Client: How does a binder grip a helical surface where leucine and alanine sit among lysine, arginine and glutamate? That is the problem posed by this site on a DUF3343 domain-containing protein from a Planctomycetota bacterium.

The target is: MVRGVVLFHTIHDLFRLEAELKRLGIATKAIPTPRELSSDCGSALAFDPAHLNAVRKAVEALKLETEGIAQIDH

The starting nanobody, numbered sequentially along its chain, is: QVQLQESGGGLVQAGGSLRLSCKASGITSGISETTWYRQAPGKERELVALILPRDNTLTVDSVKGRFTISRDNVQNTVYLEMNNLKPEDTAVYYCNAEDLKLGLEYWGQGTQVTVSS

The two are predicted to dock like this:
């Protein structure tokens, strides 16, 4: 199953994006950063890849400095 | 193929209002989101607001409470209602649409908004 994940420098930025995506009607789940990836805060935000463009734009709109957005097969 | 046409820009005094329109034509059924961007002279283009097919919206903090994005699905038109305009809102406003399934992105030609003091 392919999942999108957003990686963050801080847990604060994860919570900001999570709240905004909820307002946009996009389901997310905070997960431990997947083993094949790394991030400073150790947690990532998982989402359905169908929403990738909206997630990218939410990151842009909030001016978040993420560590990237990846797709993984879990 | 989709074409986007912006309209509704113009010259307005500070405190005034404008409503921008982004009319989409062509095969629009695959559009997953529509976004307004703006670009002031000498500055990078910035996102202003976006709307998803179920009408959930995001508006950036700098215009929150003053700008509202909405959609008329019958007319295939997305609007940006701009109230309490300020000189710093002066920019060319661009409409952007994305078709996630096809991986295609469409841009309009832009409409100028000029807010005088």
């Amino acid at each position: 199953m392919v999942r999108g994940v957003v990686l963050f420098h801080t847990i604060h930025d994860l919570f900001r994006l999570e709240a905004e995506l909820k307002r946009l009607g996009i389901a997310t789940k905070a997960i431990p950063t997947p083993r094949e990836l790394s991030s400073d805060c150790g947690s990532a935000l998982a989402f359905d890849p169908a929403h990738l463009n909206a997630v990218r734009k939410a990151v842009e709109a909030l001016k978040l400095e993420t560590e990237g957005i990846a797709q993984i097969d879990h | 193929q989709v074409q986007l046409q912006e309209s509704g820009g113009g010259l307005v005094q500070a405190g005034g209002s404008l409503r921008l329109s982004c009319k989409a034509s062509g095969i629009t059924s695959g559009i997953s989101e529509t976004t307004w961007y703006r670009q002031a002279p000498g500055k990078e283009r910035e996102l202003v607001a976006l709307i998803l097919p179920r009408d959930n919206t995001l508006t950036v903090d700098s215009v929150k409470g003053r700008f509202t994005i909405s959609r008329d699905n019958v007319q295939n038109t997305v609007y940006l209602e701009m109230n309490n305009l300020k000189p710093e809102d002066t920019a060319v406003y661009y409409c952007n649409a994305e078709d996630l399934k096809l991986g295609l992105e469409y841009w309009g030609q832009g409409t100028q908004v000029t807010v005088s003091s």

Consultant: It has to cover the nonpolar patches while giving nearby charges a partner or access to water. Every structure and change in binding discussed here is computed, not measured.

Client: The first variant is T35I. The nanobody's Thr35, in CDR1, lies against target Lys57 and hydrogen-bonds to it.

Consultant: Predicted affinity falls, and no reliable binding mode emerges. Isoleucine keeps the branching but lacks the hydroxyl, probably costing the lysine a partner.

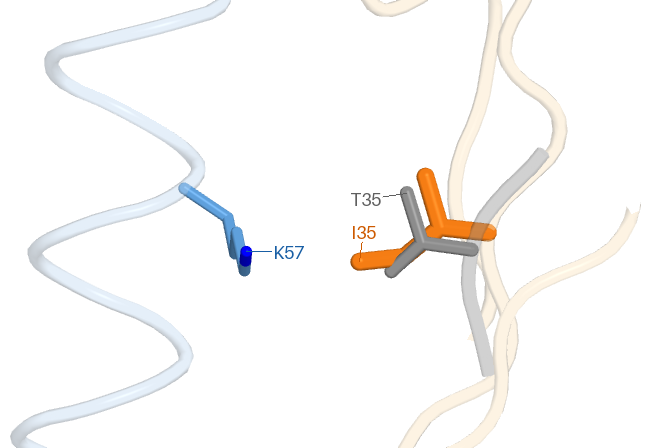
T35I beside target Lys57, with the old side chain gray, the new one orange and target residues blue. Here and below, any dashes link polar atoms that lie close in one sampled model; the text goes by what most predictions agree on, which may be fewer bonds.

Client: What about T35Q, a polar replacement for the same Lys57 partner?

Consultant: This is also expected to be a weaker binder, with an uncertain placement. Polarity alone seems insufficient; threonine's short reach may matter too.

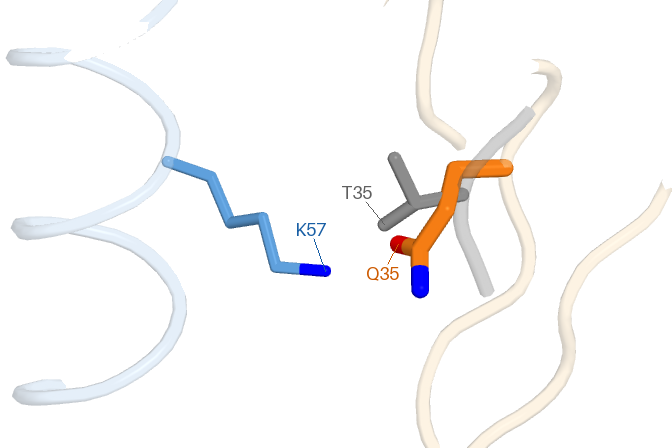
T35Q and target Lys57.

Client: In CDR2, L52R comes with R54K. Leu52 rests on target Leu24, while Arg54 has no lasting contact.

Consultant: Predicted affinity falls sharply, leaving no dependable pose. Putting a charge against the target's leucine is the likelier cause, though the substitutions are not separated.

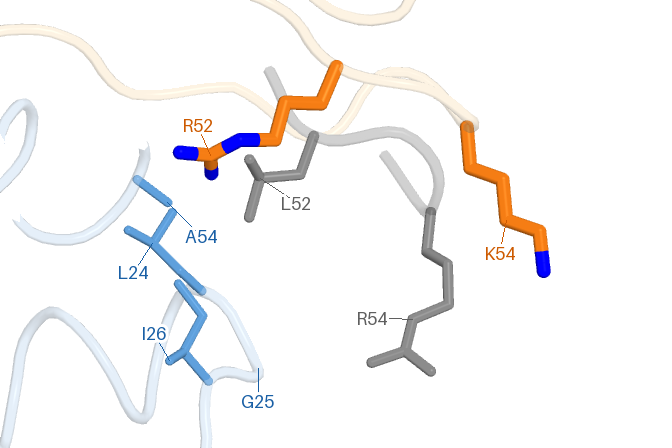
L52R and R54K with target Leu24, Gly25, Ile26 and Ala54.

Client: And P53A with L100V? The nanobody's Pro53 has no steady contact, and Leu100 in CDR3 touches target Ala50 and Asn53.

Consultant: That is expected to be a stronger binder and becomes the working design. Val100 touches only Asn53, and the new alanine stays off the target. The nanobody's Glu33 gains a hydrogen bond to Asn53 but stops packing on Lys57. The loops may settle better, though neither substitution can take sole credit.

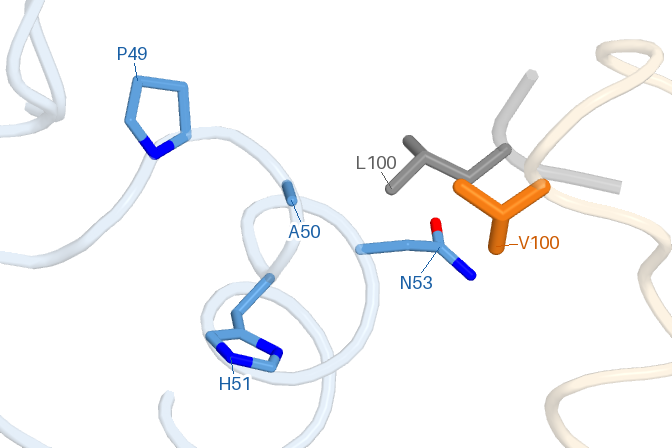
L100V near target Ala50 and Asn53.

Client: Next is E33Q. Glu33, in CDR1, packs on and hydrogen-bonds to target Asn53 and Ala54, the latter through its backbone, and forms a salt bridge with Lys57.

Consultant: Predicted affinity drops. Gln33 retains only packing on Asn53, and the nanobody's Glu98 loses its hydrogen bond there. New framework contacts with target Glu60 and Ala61 apparently cannot make up for the carboxylate.

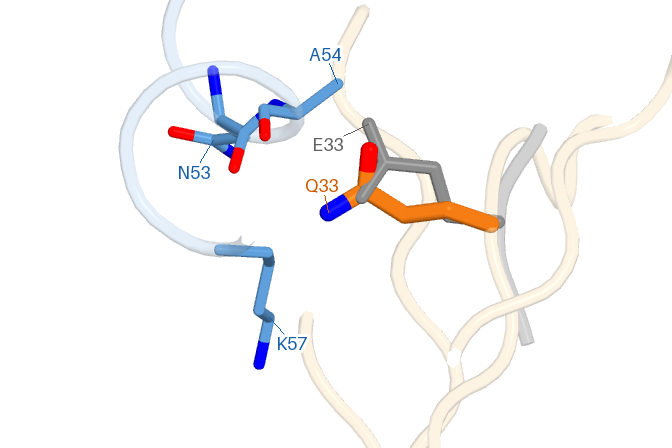
E33Q with target Asn53, Ala54 and Lys57.

Client: E33Y replaces that same glutamate, together with N56K. Asn56, in CDR2, touches target Leu24 and hydrogen-bonds to the backbone of Arg23.

Consultant: A much weaker binder is expected, with no convincing pose. Tyrosine removes the carboxylate, and lysine brings positive charge near Arg23; either could be responsible.

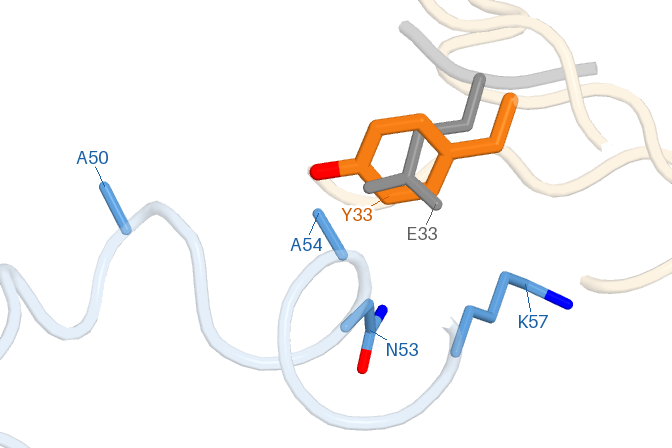
E33Y with target Ala50, Asn53, Ala54 and Lys57.

Client: What does L58Q do? The nanobody's Leu58, in CDR2, nestles among target Glu20, Leu24, Ala58 and Ala61.

Consultant: Predicted affinity falls steeply, and the placement becomes unreliable. This patch is largely nonpolar, so an amide would probably shed water without finding good partners.

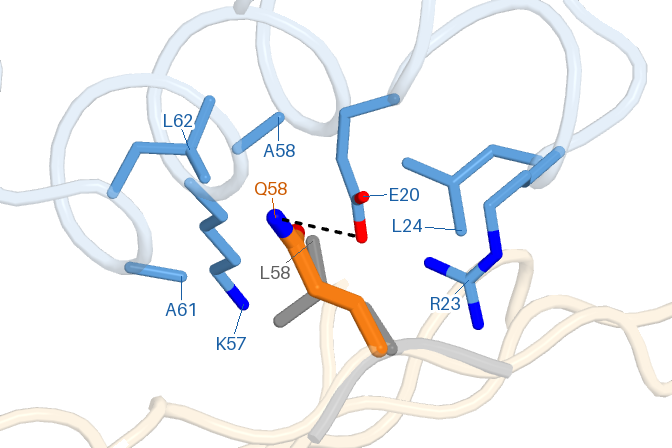
L58Q among target Glu20, Leu24, Ala58 and Ala61.

Client: L50V shortens the CDR2 leucine that lies against target Lys57.

Consultant: It is expected to bind far more weakly. Valine still touches Lys57, and the nanobody's Tyr37 gains hydrogen bonds to Lys57 and Glu60, but Glu33 loses its salt bridge and Leu47 its packing on the lysine. Leucine may hold that long side chain where its other partners can reach it.

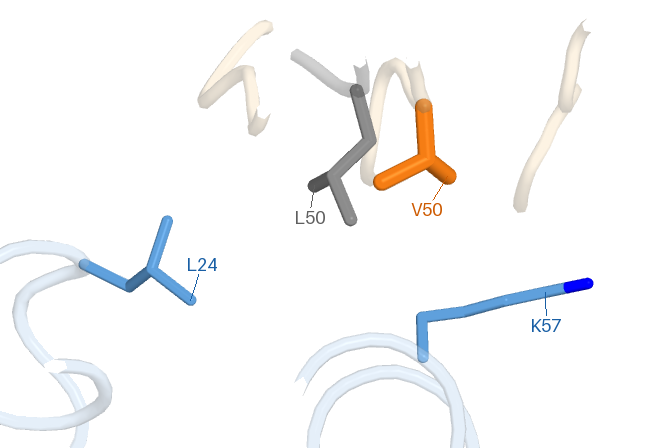
L50V with target Leu24 and Lys57.

Client: Now L50T changes that leucine alongside T57K. The nanobody's Thr57 only grazes target Arg23 and Leu24.

Consultant: The predicted loss of affinity is large, and no pose is trustworthy. Threonine is short like valine, which could suffice to explain it, though the added charge near Arg23 may contribute.

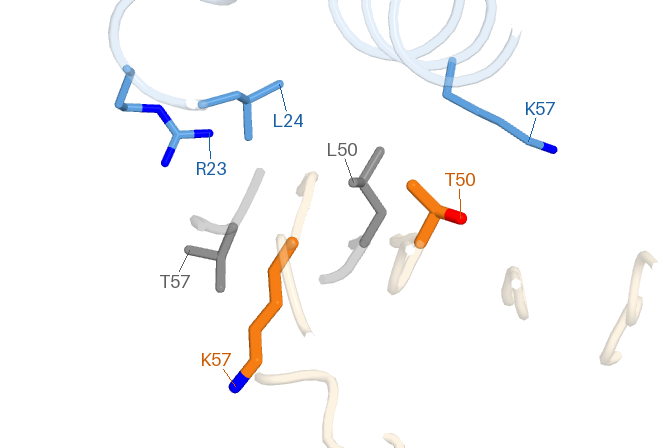
L50T and T57K with target Arg23, Leu24 and Lys57.

Client: And L50W with T57I, at those same positions?

Consultant: Again a much weaker binder is expected, without a settled pose. Tryptophan may crowd target Lys57, but isoleucine's share is unknown.

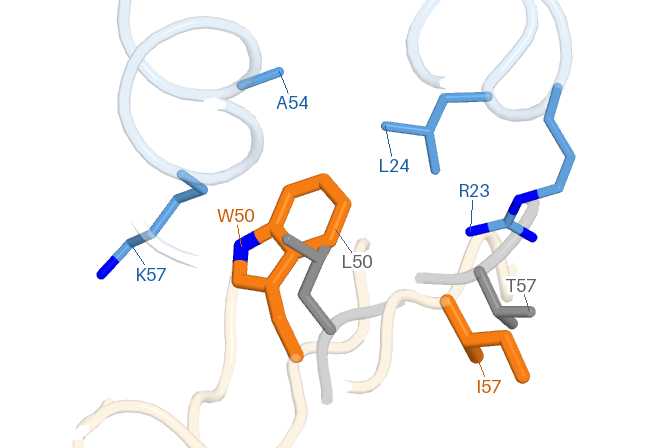
L50W and T57I with target Arg23, Leu24, Ala54 and Lys57.

Client: L58N returns to the leucine on the target's Leu24 and alanine patch.

Consultant: Predicted affinity plunges, and the complex is poorly defined. Asparagine is close to leucine in size, so, taken with glutamine, this suggests that nonpolar character matters here.

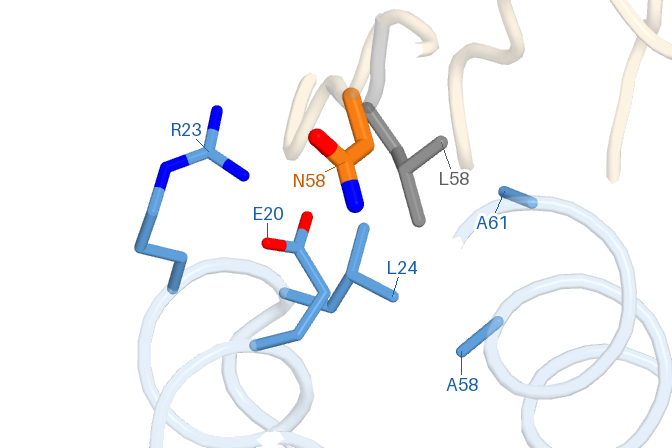
L58N, laid onto the earlier design's pose, with target Glu20, Leu24, Ala58 and Ala61.

Client: Consider N56V with E98N. Asn56 contacts target Arg23 and Leu24; Glu98, in CDR3, hydrogen-bonds to Asn53 and pairs with the charge of Lys57.

Consultant: Predicted affinity is about level, so the working design stays. Val56 touches Leu24 and Asn98 touches Asn53, without the old polar bonds. The nanobody's Glu33 trades its hydrogen bonds for packing on Lys57, while Thr35 and Tyr37 gain contacts. The lost bonds may be dispensable, or the effects may cancel.

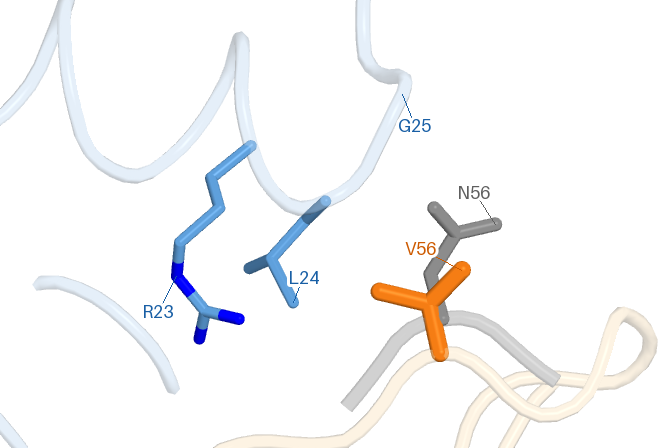
N56V with target Arg23, Leu24 and Gly25.

Client: What of L50I with L52W, replacing the leucines on target Lys57 and Leu24 respectively?

Consultant: The variant is expected to be far weaker as a binder, with no credible placement. Both remain hydrophobic, so shape is the likely trouble, whether isoleucine's branching or tryptophan's bulk.

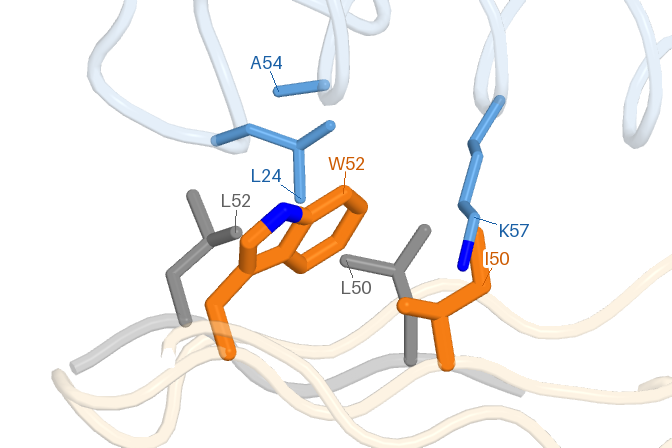
L50I and L52W with target Leu24, Ala54 and Lys57.

Client: R54G and N56G remove side chains from CDR2. Arg54 now brushes target Gly25, and Asn56 still touches Leu24 and bonds to Arg23's backbone.

Consultant: Predicted affinity rises, making this the working design. The glycines contribute little direct contact, but the nanobody's Leu50 reaches target Leu24, and Leu52 reaches Ile26 and Ala54. Together they may let the loop bring its leucines closer.

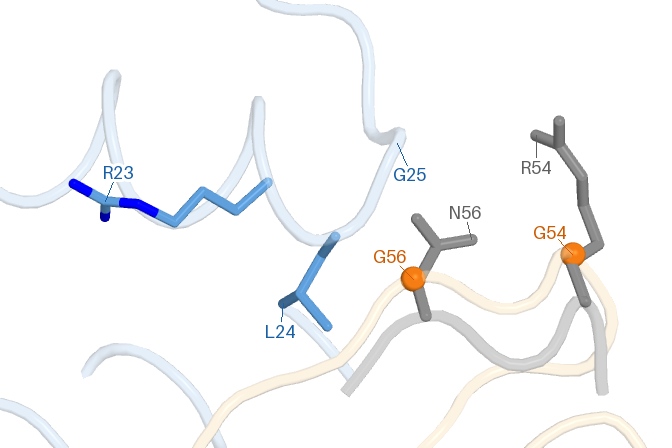
R54G and N56G with target Arg23, Leu24 and Gly25.

Client: V100Y puts a ring where valine touches target Asn53.

Consultant: A large fall in affinity is predicted. Tyr100 keeps that contact and hydrogen-bonds to the backbone of target Ala54, but Glu33 loses its bonds to both residues. The ring seems to displace the glutamate. The nanobody's Lys64 also ends up near the like-charged target Arg23.

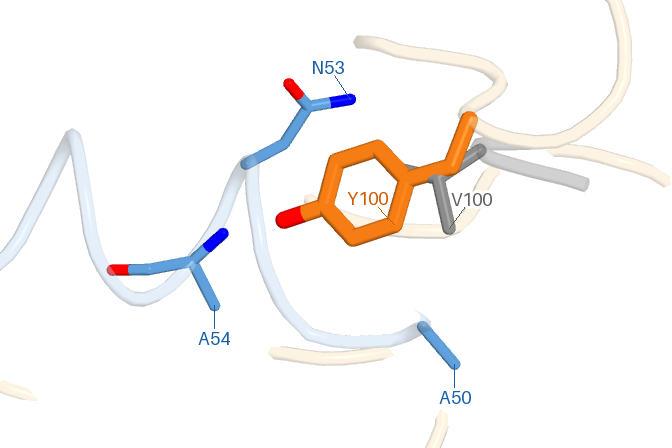
V100Y with target Ala50, Asn53 and Ala54.

Client: And E98F, replacing the glutamate that bonds to target Asn53 and Lys57?

Consultant: This is expected to be a stronger binder and is carried forward. Phe98 packs on Asn53, while the nanobody's Thr35 gains packing and Asn96 a hydrogen bond on Lys57. Val100, Leu50 and Leu52 each give up some contact. The ring may cover this surface better, with neutral partners serving the lysine in place of the salt bridge.

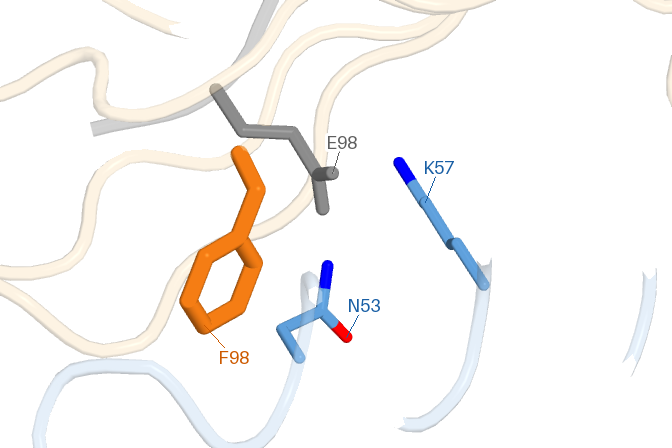
E98F with target Asn53 and Lys57.

Client: E33S shortens Glu33, which still packs on and hydrogen-bonds to target Asn53 and Ala54.

Consultant: Predicted affinity goes down. Serine only skims Asn53 and Lys57, probably lacking the reach for those bonds. Since glutamine also falls short, both length and the carboxylate appear useful.

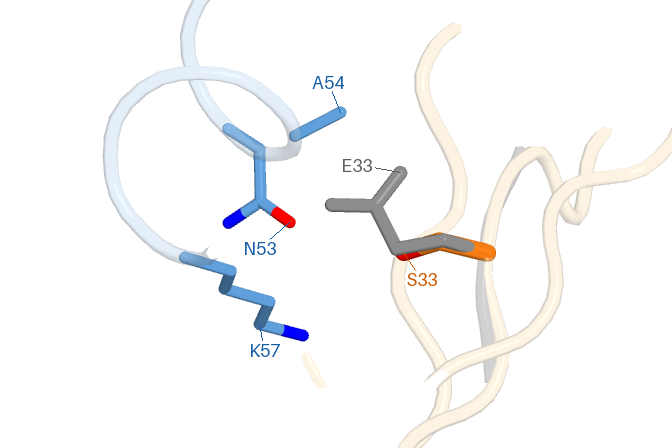
E33S with target Asn53, Ala54 and Lys57.

Client: What happens with L58P, at the leucine among target Glu20, Leu24, Ala58 and Ala61?

Consultant: Expect a much weaker binder. The pose shifts and proline merely grazes target Arg23. The nanobody's Leu52 leaves Leu24, though Leu50 reaches it, and Val60 leaves Ala61. Proline probably cannot fill the patch and may distort the backbone.

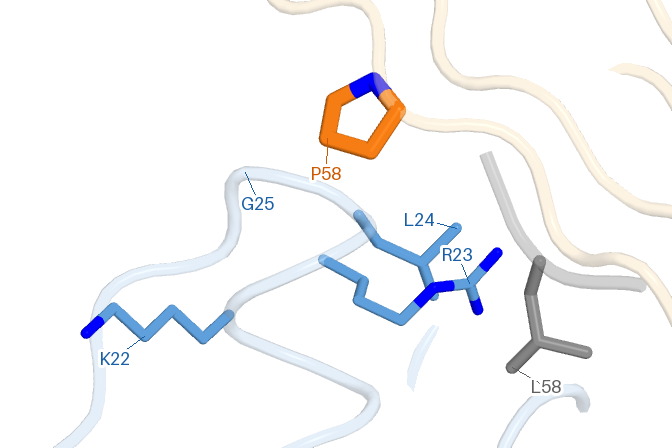
L58P, with the old binder laid onto the new pose, near target Arg23 and Leu24.

Client: Then E33T with N96P. Glu33 bonds to target Asn53 and Ala54, and Asn96, in CDR3, to Lys57.

Consultant: Predicted affinity falls a long way. The nanobody adopts a different pose, with neither new residue in steady contact. Losing both sets of hydrogen bonds could explain this, as could proline's backbone constraint.

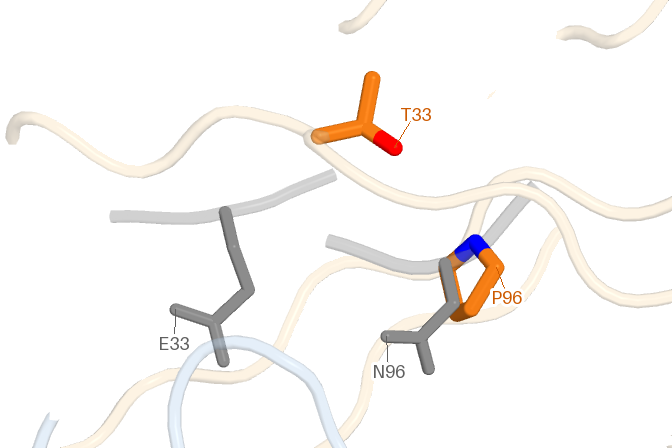
E33T and N96P, with the old binder laid onto the new pose and no target residue close enough to draw.

Client: Which design comes out best overall?

Consultant: The one carrying P53A, R54G, N56G, E98F and L100V. It has a confidently modelled interface and is expected to be a far stronger binder than the start.

Its sequence is: QVQLQESGGGLVQAGGSLRLSCKASGITSGISETTWYRQAPGKERELVALILAGDGTLTVDSVKGRFTISRDNVQNTVYLEMNNLKPEDTAVYYCNAFDVKLGLEYWGQGTQVTVSS

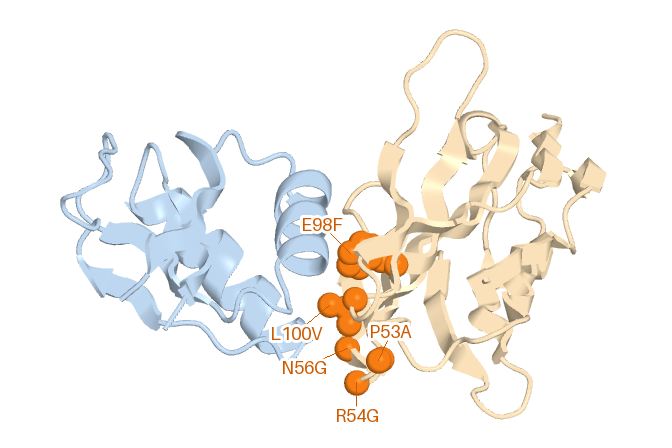
The final complex, with the target pale blue, the binder pale orange and side chains that differ from the start as orange spheres.

Client: So what does this target want from a binder?

Consultant: The predictions favor nonpolar side chains of the right shape: nanobody Leu58 on the patch around target Leu24, Ala58 and Ala61, Leu52 on Leu24 and Ile26, and Leu50 along Lys57. That lysine takes hydrogen bonds from the small, neutral Thr35 and Asn96. Framework Tyr37, Leu47 and Val60 extend the interface over target Glu60 and Ala61.

Near target Asn53 and Ala54, they favor glutamate at nanobody position 33, phenylalanine at 98 and a modest side chain at 100. In CDR2, glycines at 54 and 56 are favored as a pair. They argue against amides or proline at 58, reshaping Leu50, replacing Thr35 with longer side chains, and a bulky ring at 100 that competes with Glu33.